Substitutions in a nanobody against a chitin-binding protein

The starting design was a nanobody modelled against a chitin-binding protein from Amycolatopsis arida, possibly a single domain of it. All structures and binding outcomes here were predicted by computation, and none was measured.

Target: MKTRMAGLWQAAQRDNRFTMNVYDQALHGADYYLVYITRQGFDPTRQSLRWSDFELVEEVGRTAPANNTRIDVDAGTRTGRHIVYTIWQASHMDQSYYLCSDVTFSGRR

Starting nanobody: DVQLQASGGGSVQAGGSLRLSCVASQNISDFYVVGWYRQVPGSQRERVALIIRGRPDYAGSVEGRFTISRDNAKNSIYLQMNNLKPEDSAVYYCRATFLIEYWGQGTQVTVSS

The two are predicted to dock like this:
């Protein structure tokens, strides 16, 4: 898999239902968002990520341009450390943006 | 490492039809978004039609005239283009998305008045 996670993250403790904010400075809007989270049992000590490590947990269709778009996400029964990976497709061009974060889930929905 | 091969372009008179095909080199059942973009020289590629987890989404300029479909058993994505207009002339690119995007090389569509 050629996907690389960008930047260091601070492990945030989160309930399993949470809201993610996407900041859109240039007012691109979106044709879609896809939100993936790593599977339960994911081994955080591995050095590389594989497609099989991720499950799609949320999709959002076309959204109008706005500086902040809030996406409600349900991580199900996941516990412990996970990676949240989001694809955002800009609405007026063929540009996609990739957002990665490290999250620790409590298991509380 | 996923390759997409687009075909089916050609020349047609206004009002005519064409069917574009895009064959993937690998299983595409996990590609949650597939679709077609098009480009006129000097412009950015623009969305034509997408399937987002089974839900089609069309650009307003083609809605009602174009139909997108996919056949996962054949690793293929199709675009049926009816009632073609000169404004539809462009290079058409297929695209498939799972964790990253893959693009086909394009197929030319030319519509004459």
């Amino acid at each position: 898999m050629k996907t690389r996670m960008a930047g260091l993250w601070q492990a945030a403790q989160r309930d399993n239902r949470f809201t993610m904010n996407v900041y859109d400075q240039a007012l691109h809007g979106a044709d879609y968002y896809l939100v993936y989270i790593t599977r339960q049992g994911f081994d955080p000590t591995r050095q590389s990520l594989r497609w099989s490590d991720f499950e799609l947990v949320e999709e959002v269709g076309r959204t109008a341009p706005a500086n902040n778009t809030r996406i409600d996400v349900d991580a199900g029964t996941r516990t412990g450390r996970h990676i949240v990976y989001t694809i955002w497709q800009a609405s007026h061009m063929d540009q996609s943006y990739y957002l990665c974060s490290d999250v620790t889930f409590s298991g509380r929905r | 490492d996923v390759q997409l091969q687009a075909s089916g372009g050609g020349s047609v008179q206004a009002g005519g039809s064409l069917r574009l095909s895009c064959v993937a080199s690998q299983n595409i059942s996990d590609f949650y978004v597939v679709g077609w973009y098009r480009q006129v020289p000097g412009s950015q590629r623009e969305r034509v039609a997408l399937i987002i987890r089974g839900r089609p989404d069309y650009a307003g300029s083609v809605e009602g005239r174009f139909t997108i479909s996919r056949d996962n058993a054949k690793n293929s994505i199709y675009l049926q283009m009816n009632n073609l207009k000169p404004e539809d002339s462009a290079v058409y690119y297929c695209r498939a998305t799972f964790l990253i995007e893959y693009w086909g090389q394009g197929t030319q569509v030319t519509v004459s008045s």

Residues are numbered sequentially along each chain, not by an antibody scheme. The binder's CDR3 lay on an aromatic patch, with Leu99 against target Tyr36, Trp51, Phe54 and Tyr85. CDR1 and CDR2 covered target Tyr32, Leu34, Leu56 and Glu59, while framework Arg45 and Arg47 formed salt bridges with target Asp94 and Asp31. Each round altered the incumbent, the best design so far, and was judged against it.

1. Changing tyrosine 32 to phenylalanine and leucine 99 to isoleucine likely made the nanobody a far looser binder. Binder Tyr32 in CDR1 had rested on target Tyr36 and Leu56, and Leu99 on the aromatic patch. The variant could not be placed reliably, so neither the missing hydroxyl nor the shifted branch could be singled out. The starting design remained the incumbent.

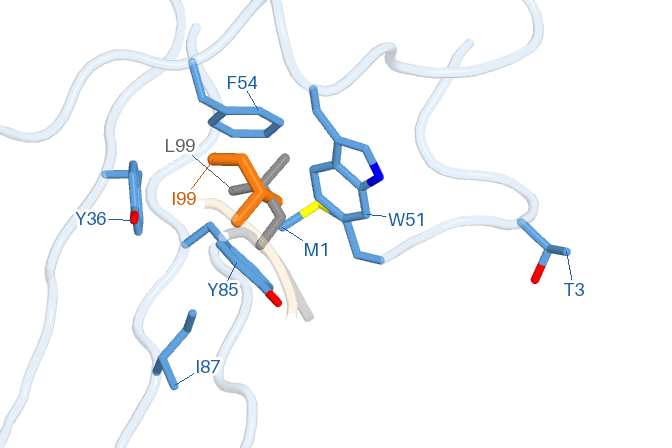
Leucine 99 to isoleucine near target Tyr36, Trp51, Phe54 and Tyr85, with the old side chain gray, the new one orange and target residues blue. Throughout, dashed lines are the polar contacts of just the one model drawn; the text follows the consensus of the predictions, so the two can differ.

2. As a result of changing tyrosine 32 to aspartate and phenylalanine 98 to arginine, predicted affinity increased. Asp32 kept the packing on target Tyr36 and Leu56 and added a hydrogen bond to Tyr36. In CDR3, Arg98 still lay against target Trp51, as phenylalanine had, and traded a backbone bond with Tyr36 for hydrogen bonds to Trp51 and the Phe54 backbone. These bonds plausibly outweighed its nearness to the like-charged target Arg39. Both substitutions were carried forward.

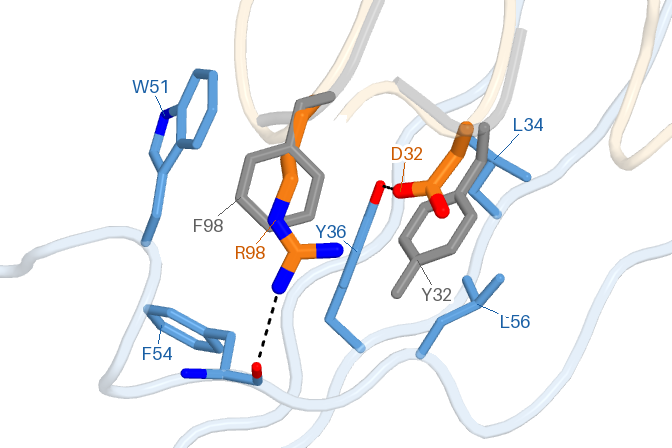
Phenylalanine 98 to arginine and tyrosine 32 to aspartate, with target Leu34, Tyr36, Trp51, Phe54 and Leu56.

3. With valine 33 changed to aspartate and leucine 99 to phenylalanine, modelled binding fell sharply. Val33 had packed on target Tyr32 and Leu34, and Leu99 on the aromatic patch. No dependable complex emerged. Burying a charge at 33 or crowding a ring into 99 could each have been responsible, and both were dropped.

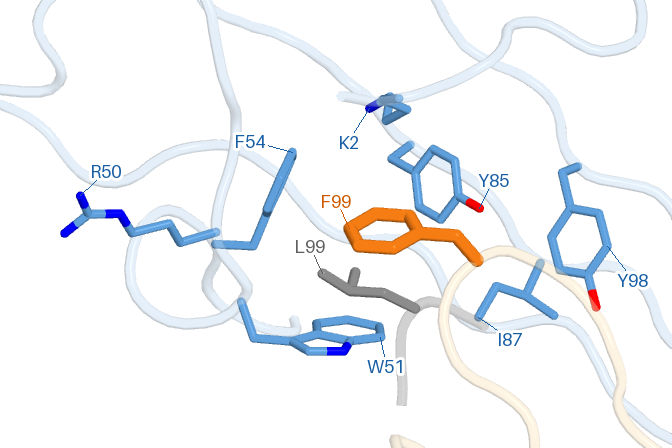
Leucine 99 to phenylalanine, with target Trp51, Phe54, Tyr85 and Ile87.

4. Changing threonine 97 to serine and glutamate 101 to asparagine likely made the binder neither tighter nor looser. Both CDR3 residues shrank. Thr97 had only grazed target Tyr32, Leu34 and Ile87, and serine still grazed Tyr32. Asn101 kept glutamate's hydrogen bond to target Ser96 but lost contact with target Tyr98, apparently at little cost. The incumbent stood.

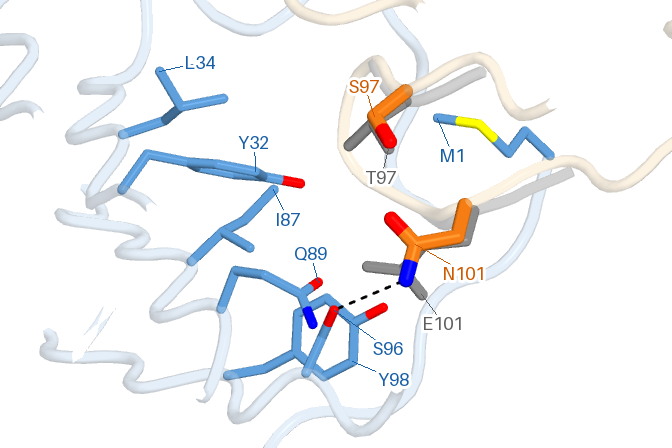
Glutamate 101 to asparagine and threonine 97 to serine, with target Tyr32, Leu34, Ile87, Ser96 and Tyr98.

5. After glutamine 26 was changed to serine and arginine 98 to tyrosine, computed affinity decreased. Gln26 in CDR1 had packed on target Trp51, whereas serine made no lasting contact. The new tyrosine lay on target Tyr36 and bonded to the Trp51 backbone, but lacked arginine's packing on Trp51 and its bond to Phe54. Binder Tyr102 also lost its bond to Trp51. A weaker hold around that tryptophan may explain the decline, and neither substitution was kept.

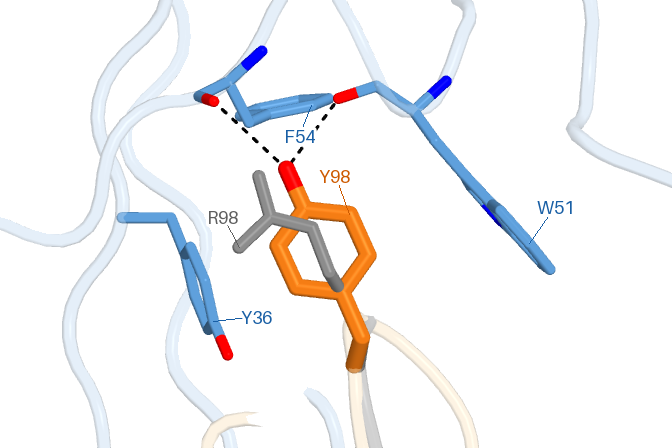
Arginine 98 to tyrosine, with target Tyr36, Trp51 and Phe54.

6. With arginine 55 changed to asparagine and isoleucine 100 to tyrosine, predicted binding stayed level. Asn55 in CDR2 gave up a salt bridge to target Glu59. In CDR3, Ile100 had brushed target Met1 and Tyr85, and the larger tyrosine merely brushed Lys2. The incumbent was retained.

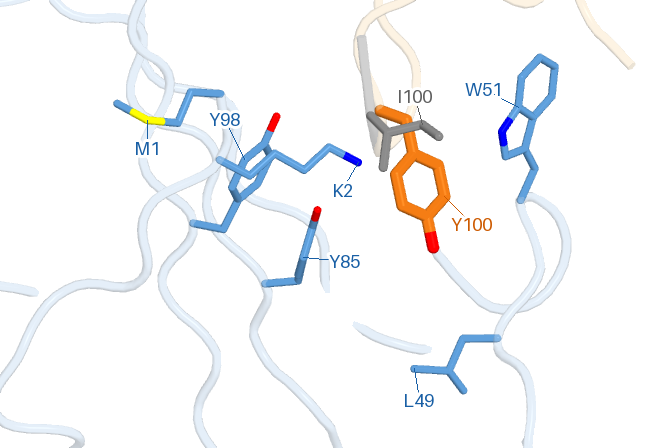
Isoleucine 100 to tyrosine, with target Met1, Lys2, Trp51 and Tyr85.

7. Changing aspartate 30 to serine and arginine 55 to serine likely left the binder about as tight as the incumbent, which stayed. Position 30 in CDR1 only skimmed target Trp51 before and after. The bridge from position 55 to target Glu59 vanished again, suggesting that it contributed little, as is common for salt bridges exposed to water.

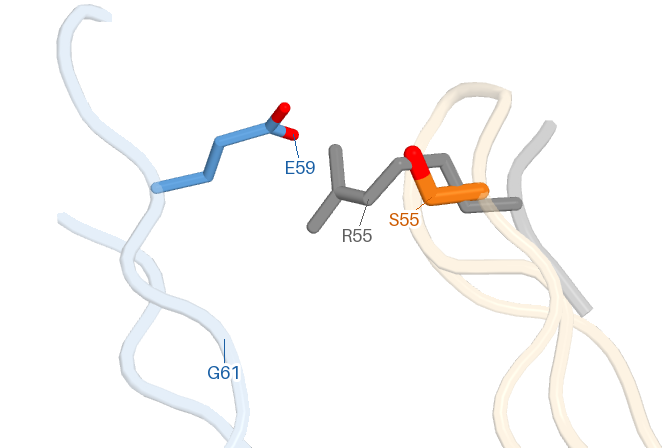
Arginine 55 to serine, with target Glu59 and Gly61.

8. As a result of changing isoleucine 52 to valine and leucine 99 to valine, predicted affinity increased. Val52 in CDR2 preserved the packing on target Tyr32 and Glu59. Val99 preserved the aromatic contacts and the backbone hydrogen bond to target Tyr85, and added one to Tyr36. Elsewhere the binder gained contacts with target Leu34, His92 and Met93, though Arg95 lost its bond to target Tyr32. Shorter side chains may have allowed closer seating, but their separate effects were unresolved. This design became the incumbent.

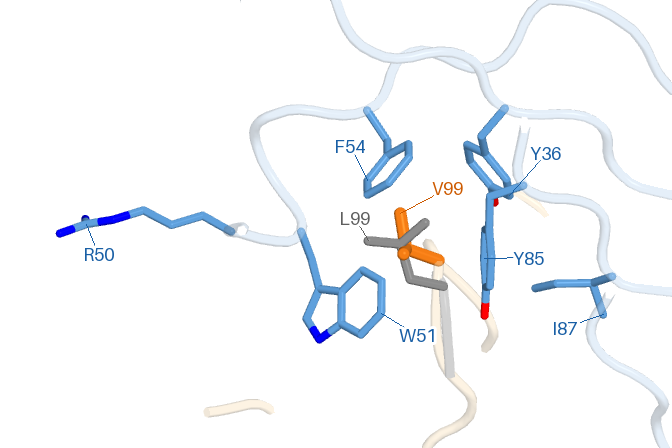
Leucine 99 to valine, with target Tyr36, Trp51, Phe54, Tyr85 and Ile87.

9. With arginine 53 changed to glutamine and threonine 97 to tyrosine, modelled binding fell steeply. Arg53 in CDR2 had lain along target Leu56 and Glu59, and Thr97 just within reach of target Tyr32, Leu34 and Ile87. The variant found no credible placement. A ring may not have fitted at 97, although the lost charge at 53 could also have mattered. Both were discarded.

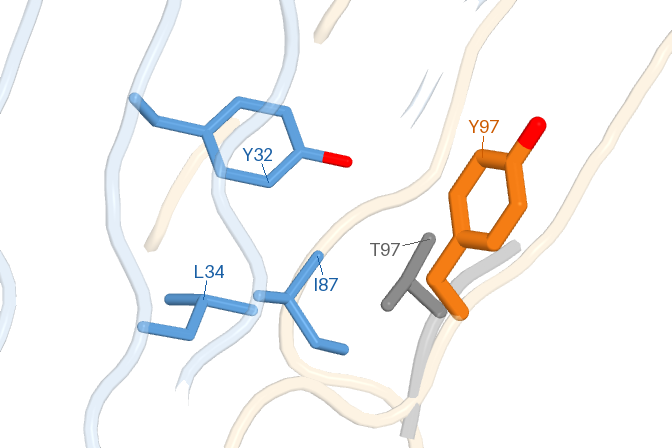
Threonine 97 to tyrosine, laid onto the earlier design's pose, with target Tyr32, Leu34 and Ile87.

10. Changing tyrosine 58 to phenylalanine and arginine 98 to lysine likely made the binder neither tighter nor looser. Either ring at 58, in CDR2, only grazed target Arg62. Arg98 by now had just a faint contact with target Tyr36, and lysine preserved both this and the charge. The incumbent stood.

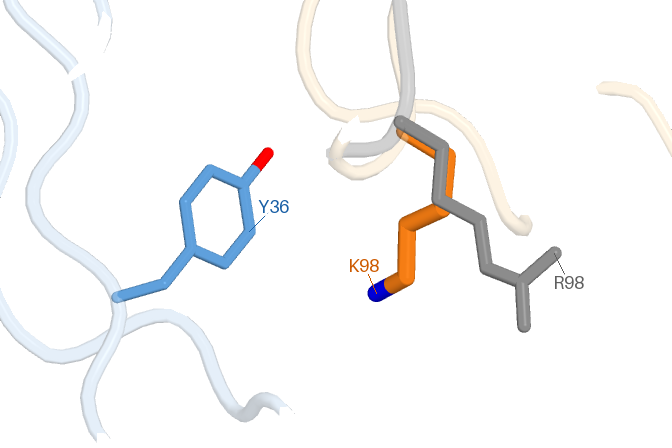
Arginine 98 to lysine, with target Tyr36.

11. When aspartate 32 alone was changed to serine, computed affinity decreased. Serine still hydrogen-bonded to target Tyr36 and touched Leu34, but no longer packed on Tyr36 or Leu56. Framework contacts with target His92 and Met93 also went, while others formed with Asp31, Glu59 and Asp94. The bond to Tyr36 alone seemed insufficient without aspartate's reach or charge, so Asp32 was retained.

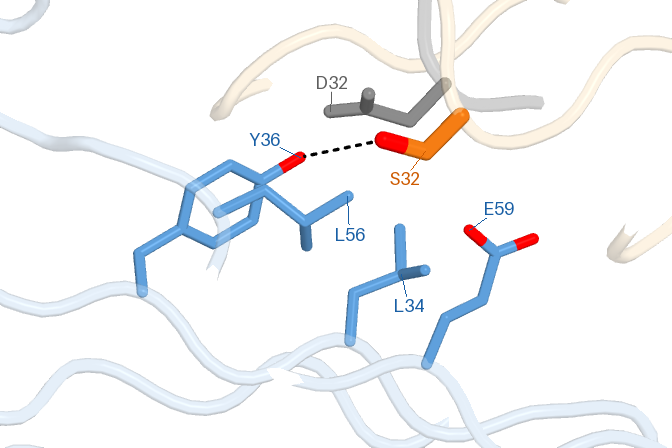
Aspartate 32 to serine, with target Leu34, Tyr36, Leu56 and Glu59.

12. With aspartate 32 changed to methionine and threonine 97 to valine, predicted binding fell far below the incumbent's. Met32 packed on target Leu34 and Leu56 but lost Tyr36, whose hydroxyl it was poorly suited to bond with. Val97 made the same light contacts as threonine, and framework backbone bonds to target His92 and Asp94 disappeared. The pair was rejected.

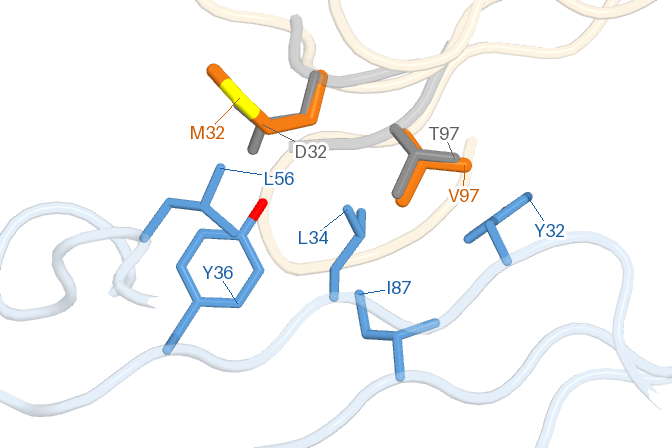
Aspartate 32 to methionine and threonine 97 to valine, with target Tyr32, Leu34, Tyr36, Leu56 and Ile87.

13. Changing valine 52 to tyrosine and valine 99 to arginine likely made a much looser binder. Tyr52 left target Tyr32 and Glu59 for Gly61. Arg99 kept its backbone bonds and added bonds to the target backbone at Trp51 and Phe54, but stopped packing on Phe54 and Tyr85. The new polar contacts apparently could not replace compact nonpolar packing, and both valines stayed.

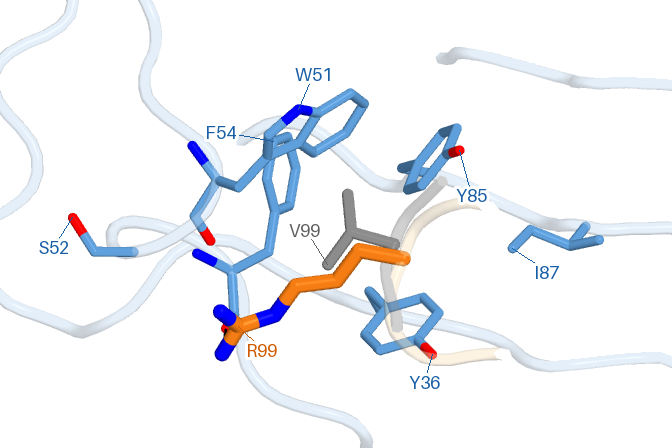
Valine 99 to arginine, with target Tyr36, Trp51, Phe54 and Tyr85.

14. As a result of changing aspartate 57 to serine and threonine 97 to tryptophan, expected affinity decreased greatly. Asp57 in CDR2 had formed a salt bridge with target Arg62, despite lying near target Asp31. No trustworthy complex was obtained. As in round 9, a large ring at 97 suggested crowding, though the missing bridge might have contributed. Neither was adopted.

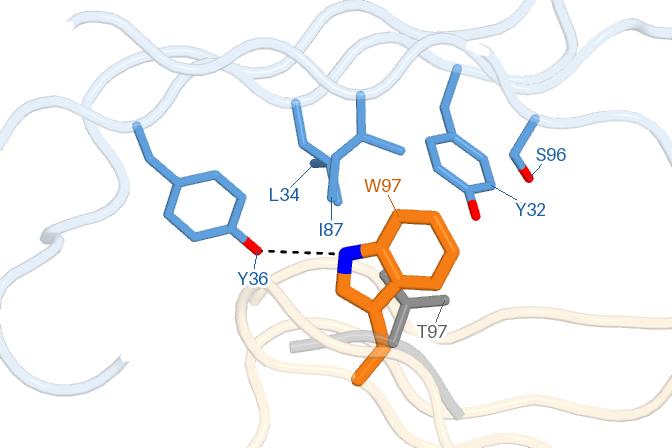
Threonine 97 to tryptophan, with target Tyr32, Leu34, Tyr36 and Ile87.

15. With only threonine 97 changed to valine, modelled binding stayed level. Valine, similar in shape but nonpolar, packed more firmly on target Leu34, while framework contacts with target His92, Met93 and Asp94 were lost. The incumbent stood, and the result pointed to Met32 as the main cause of the drop in round 12.

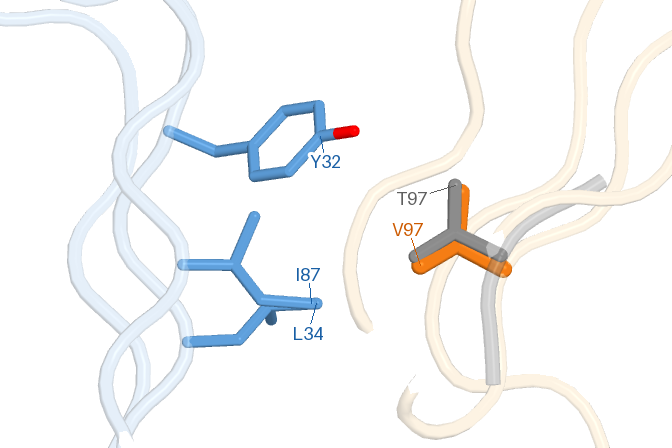
Threonine 97 to valine, with target Tyr32, Leu34 and Ile87.

16. Changing arginine 53 to lysine likely made the nanobody a tighter binder. Lysine kept the positive charge and the packing on target Glu59, let go of Leu56, and gained a backbone hydrogen bond to Glu59. The slimmer side chain may have let CDR2 settle better, though contacts with target His92 and Met93 were lost and the gain was only partly explained. Lys53 was carried forward.

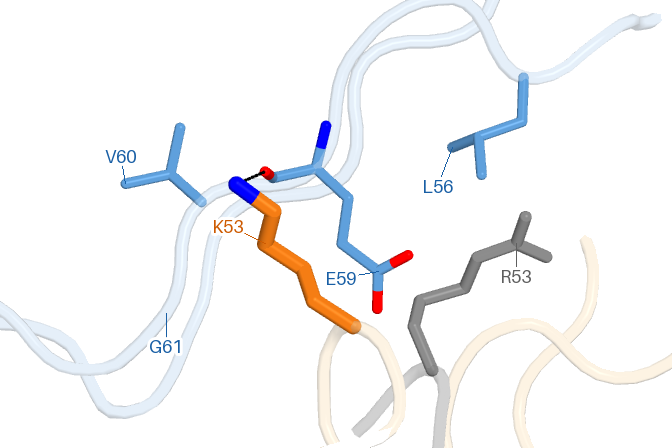
Arginine 53 to lysine, with target Leu56, Glu59, Val60 and Gly61.

17. After arginine 98 was changed to lysine and glutamate 101 to proline, predicted affinity held. Arg98 had packed on target Tyr36 and bonded to the Phe54 backbone, whereas lysine only brushed Tyr36. Proline gave up glutamate's hydrogen bond and most of its packing with target Tyr98. These contacts appeared dispensable, and the incumbent remained.

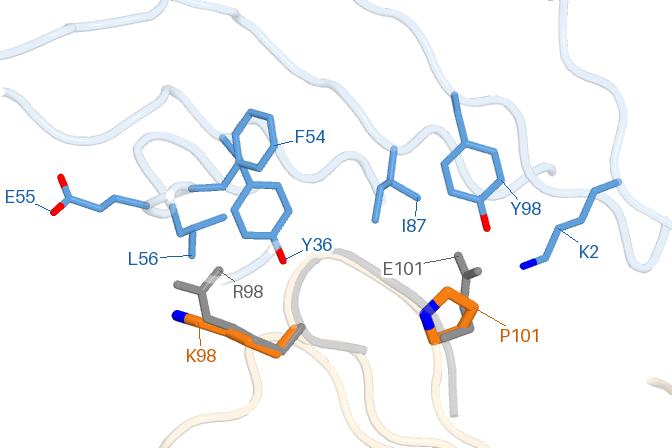
Glutamate 101 to proline and arginine 98 to lysine, with target Tyr36, Phe54 and Tyr98.

18. With aspartate 32 changed to arginine and valine 33 to isoleucine, computed binding fell sharply. Ile33 packed on target Tyr32 and Leu34 as valine had. Arg32 reached target Glu59 for a salt bridge but abandoned Tyr36, and Val99 lost its backbone bond to that same tyrosine. This disturbance seemed the likelier cause, although the extra bulk at 33 was not tested separately. Both were dropped.

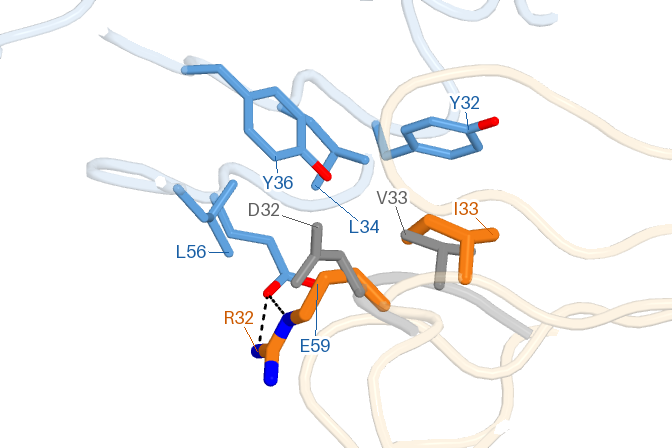
Aspartate 32 to arginine and valine 33 to isoleucine, with target Tyr32, Leu34, Tyr36, Leu56 and Glu59.

The best design came from round 16 and carried Asp32, Val52, Lys53, Arg98 and Val99. It had a confidently modelled interface and was predicted to bind far better than the starting nanobody.

Final nanobody: DVQLQASGGGSVQAGGSLRLSCVASQNISDFDVVGWYRQVPGSQRERVALIVKGRPDYAGSVEGRFTISRDNAKNSIYLQMNNLKPEDSAVYYCRATRVIEYWGQGTQVTVSS

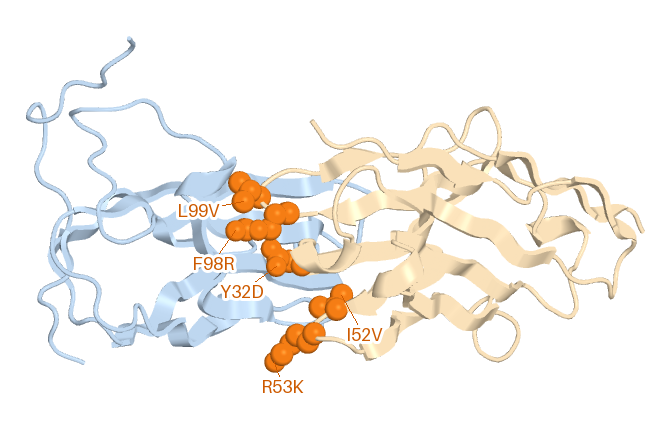
The whole final complex, with the target pale blue, the binder pale orange and side chains that differ from the start as orange spheres.

For this target, the predictions favored an interface centered on its Tyr36 and the neighboring Trp51, Phe54 and Tyr85. Binder position 99 did best with a compact nonpolar valine that packed on these rings while its backbone bonded to both tyrosines. Position 32 did best with aspartate, which both packed on and hydrogen-bonded to target Tyr36. Valines at 33 and 52 covered target Tyr32, lysine at 53 suited target Glu59, and either arginine or lysine served at 98. Binder Arg45, Arg47 and Asp57 formed salt bridges with target Asp94, Asp31 and Arg62, though their individual worth was not established. Positions 30, 55, 58, 100 and 101 tolerated the substitutions tried, and 97 accepted small residues.

The predictions disfavored serine and probably methionine at 32. On the weaker evidence of paired substitutions, they also argued against arginine or phenylalanine at 32, aspartate at 33, aromatic rings at 52 or 97, and anything larger than valine at 99.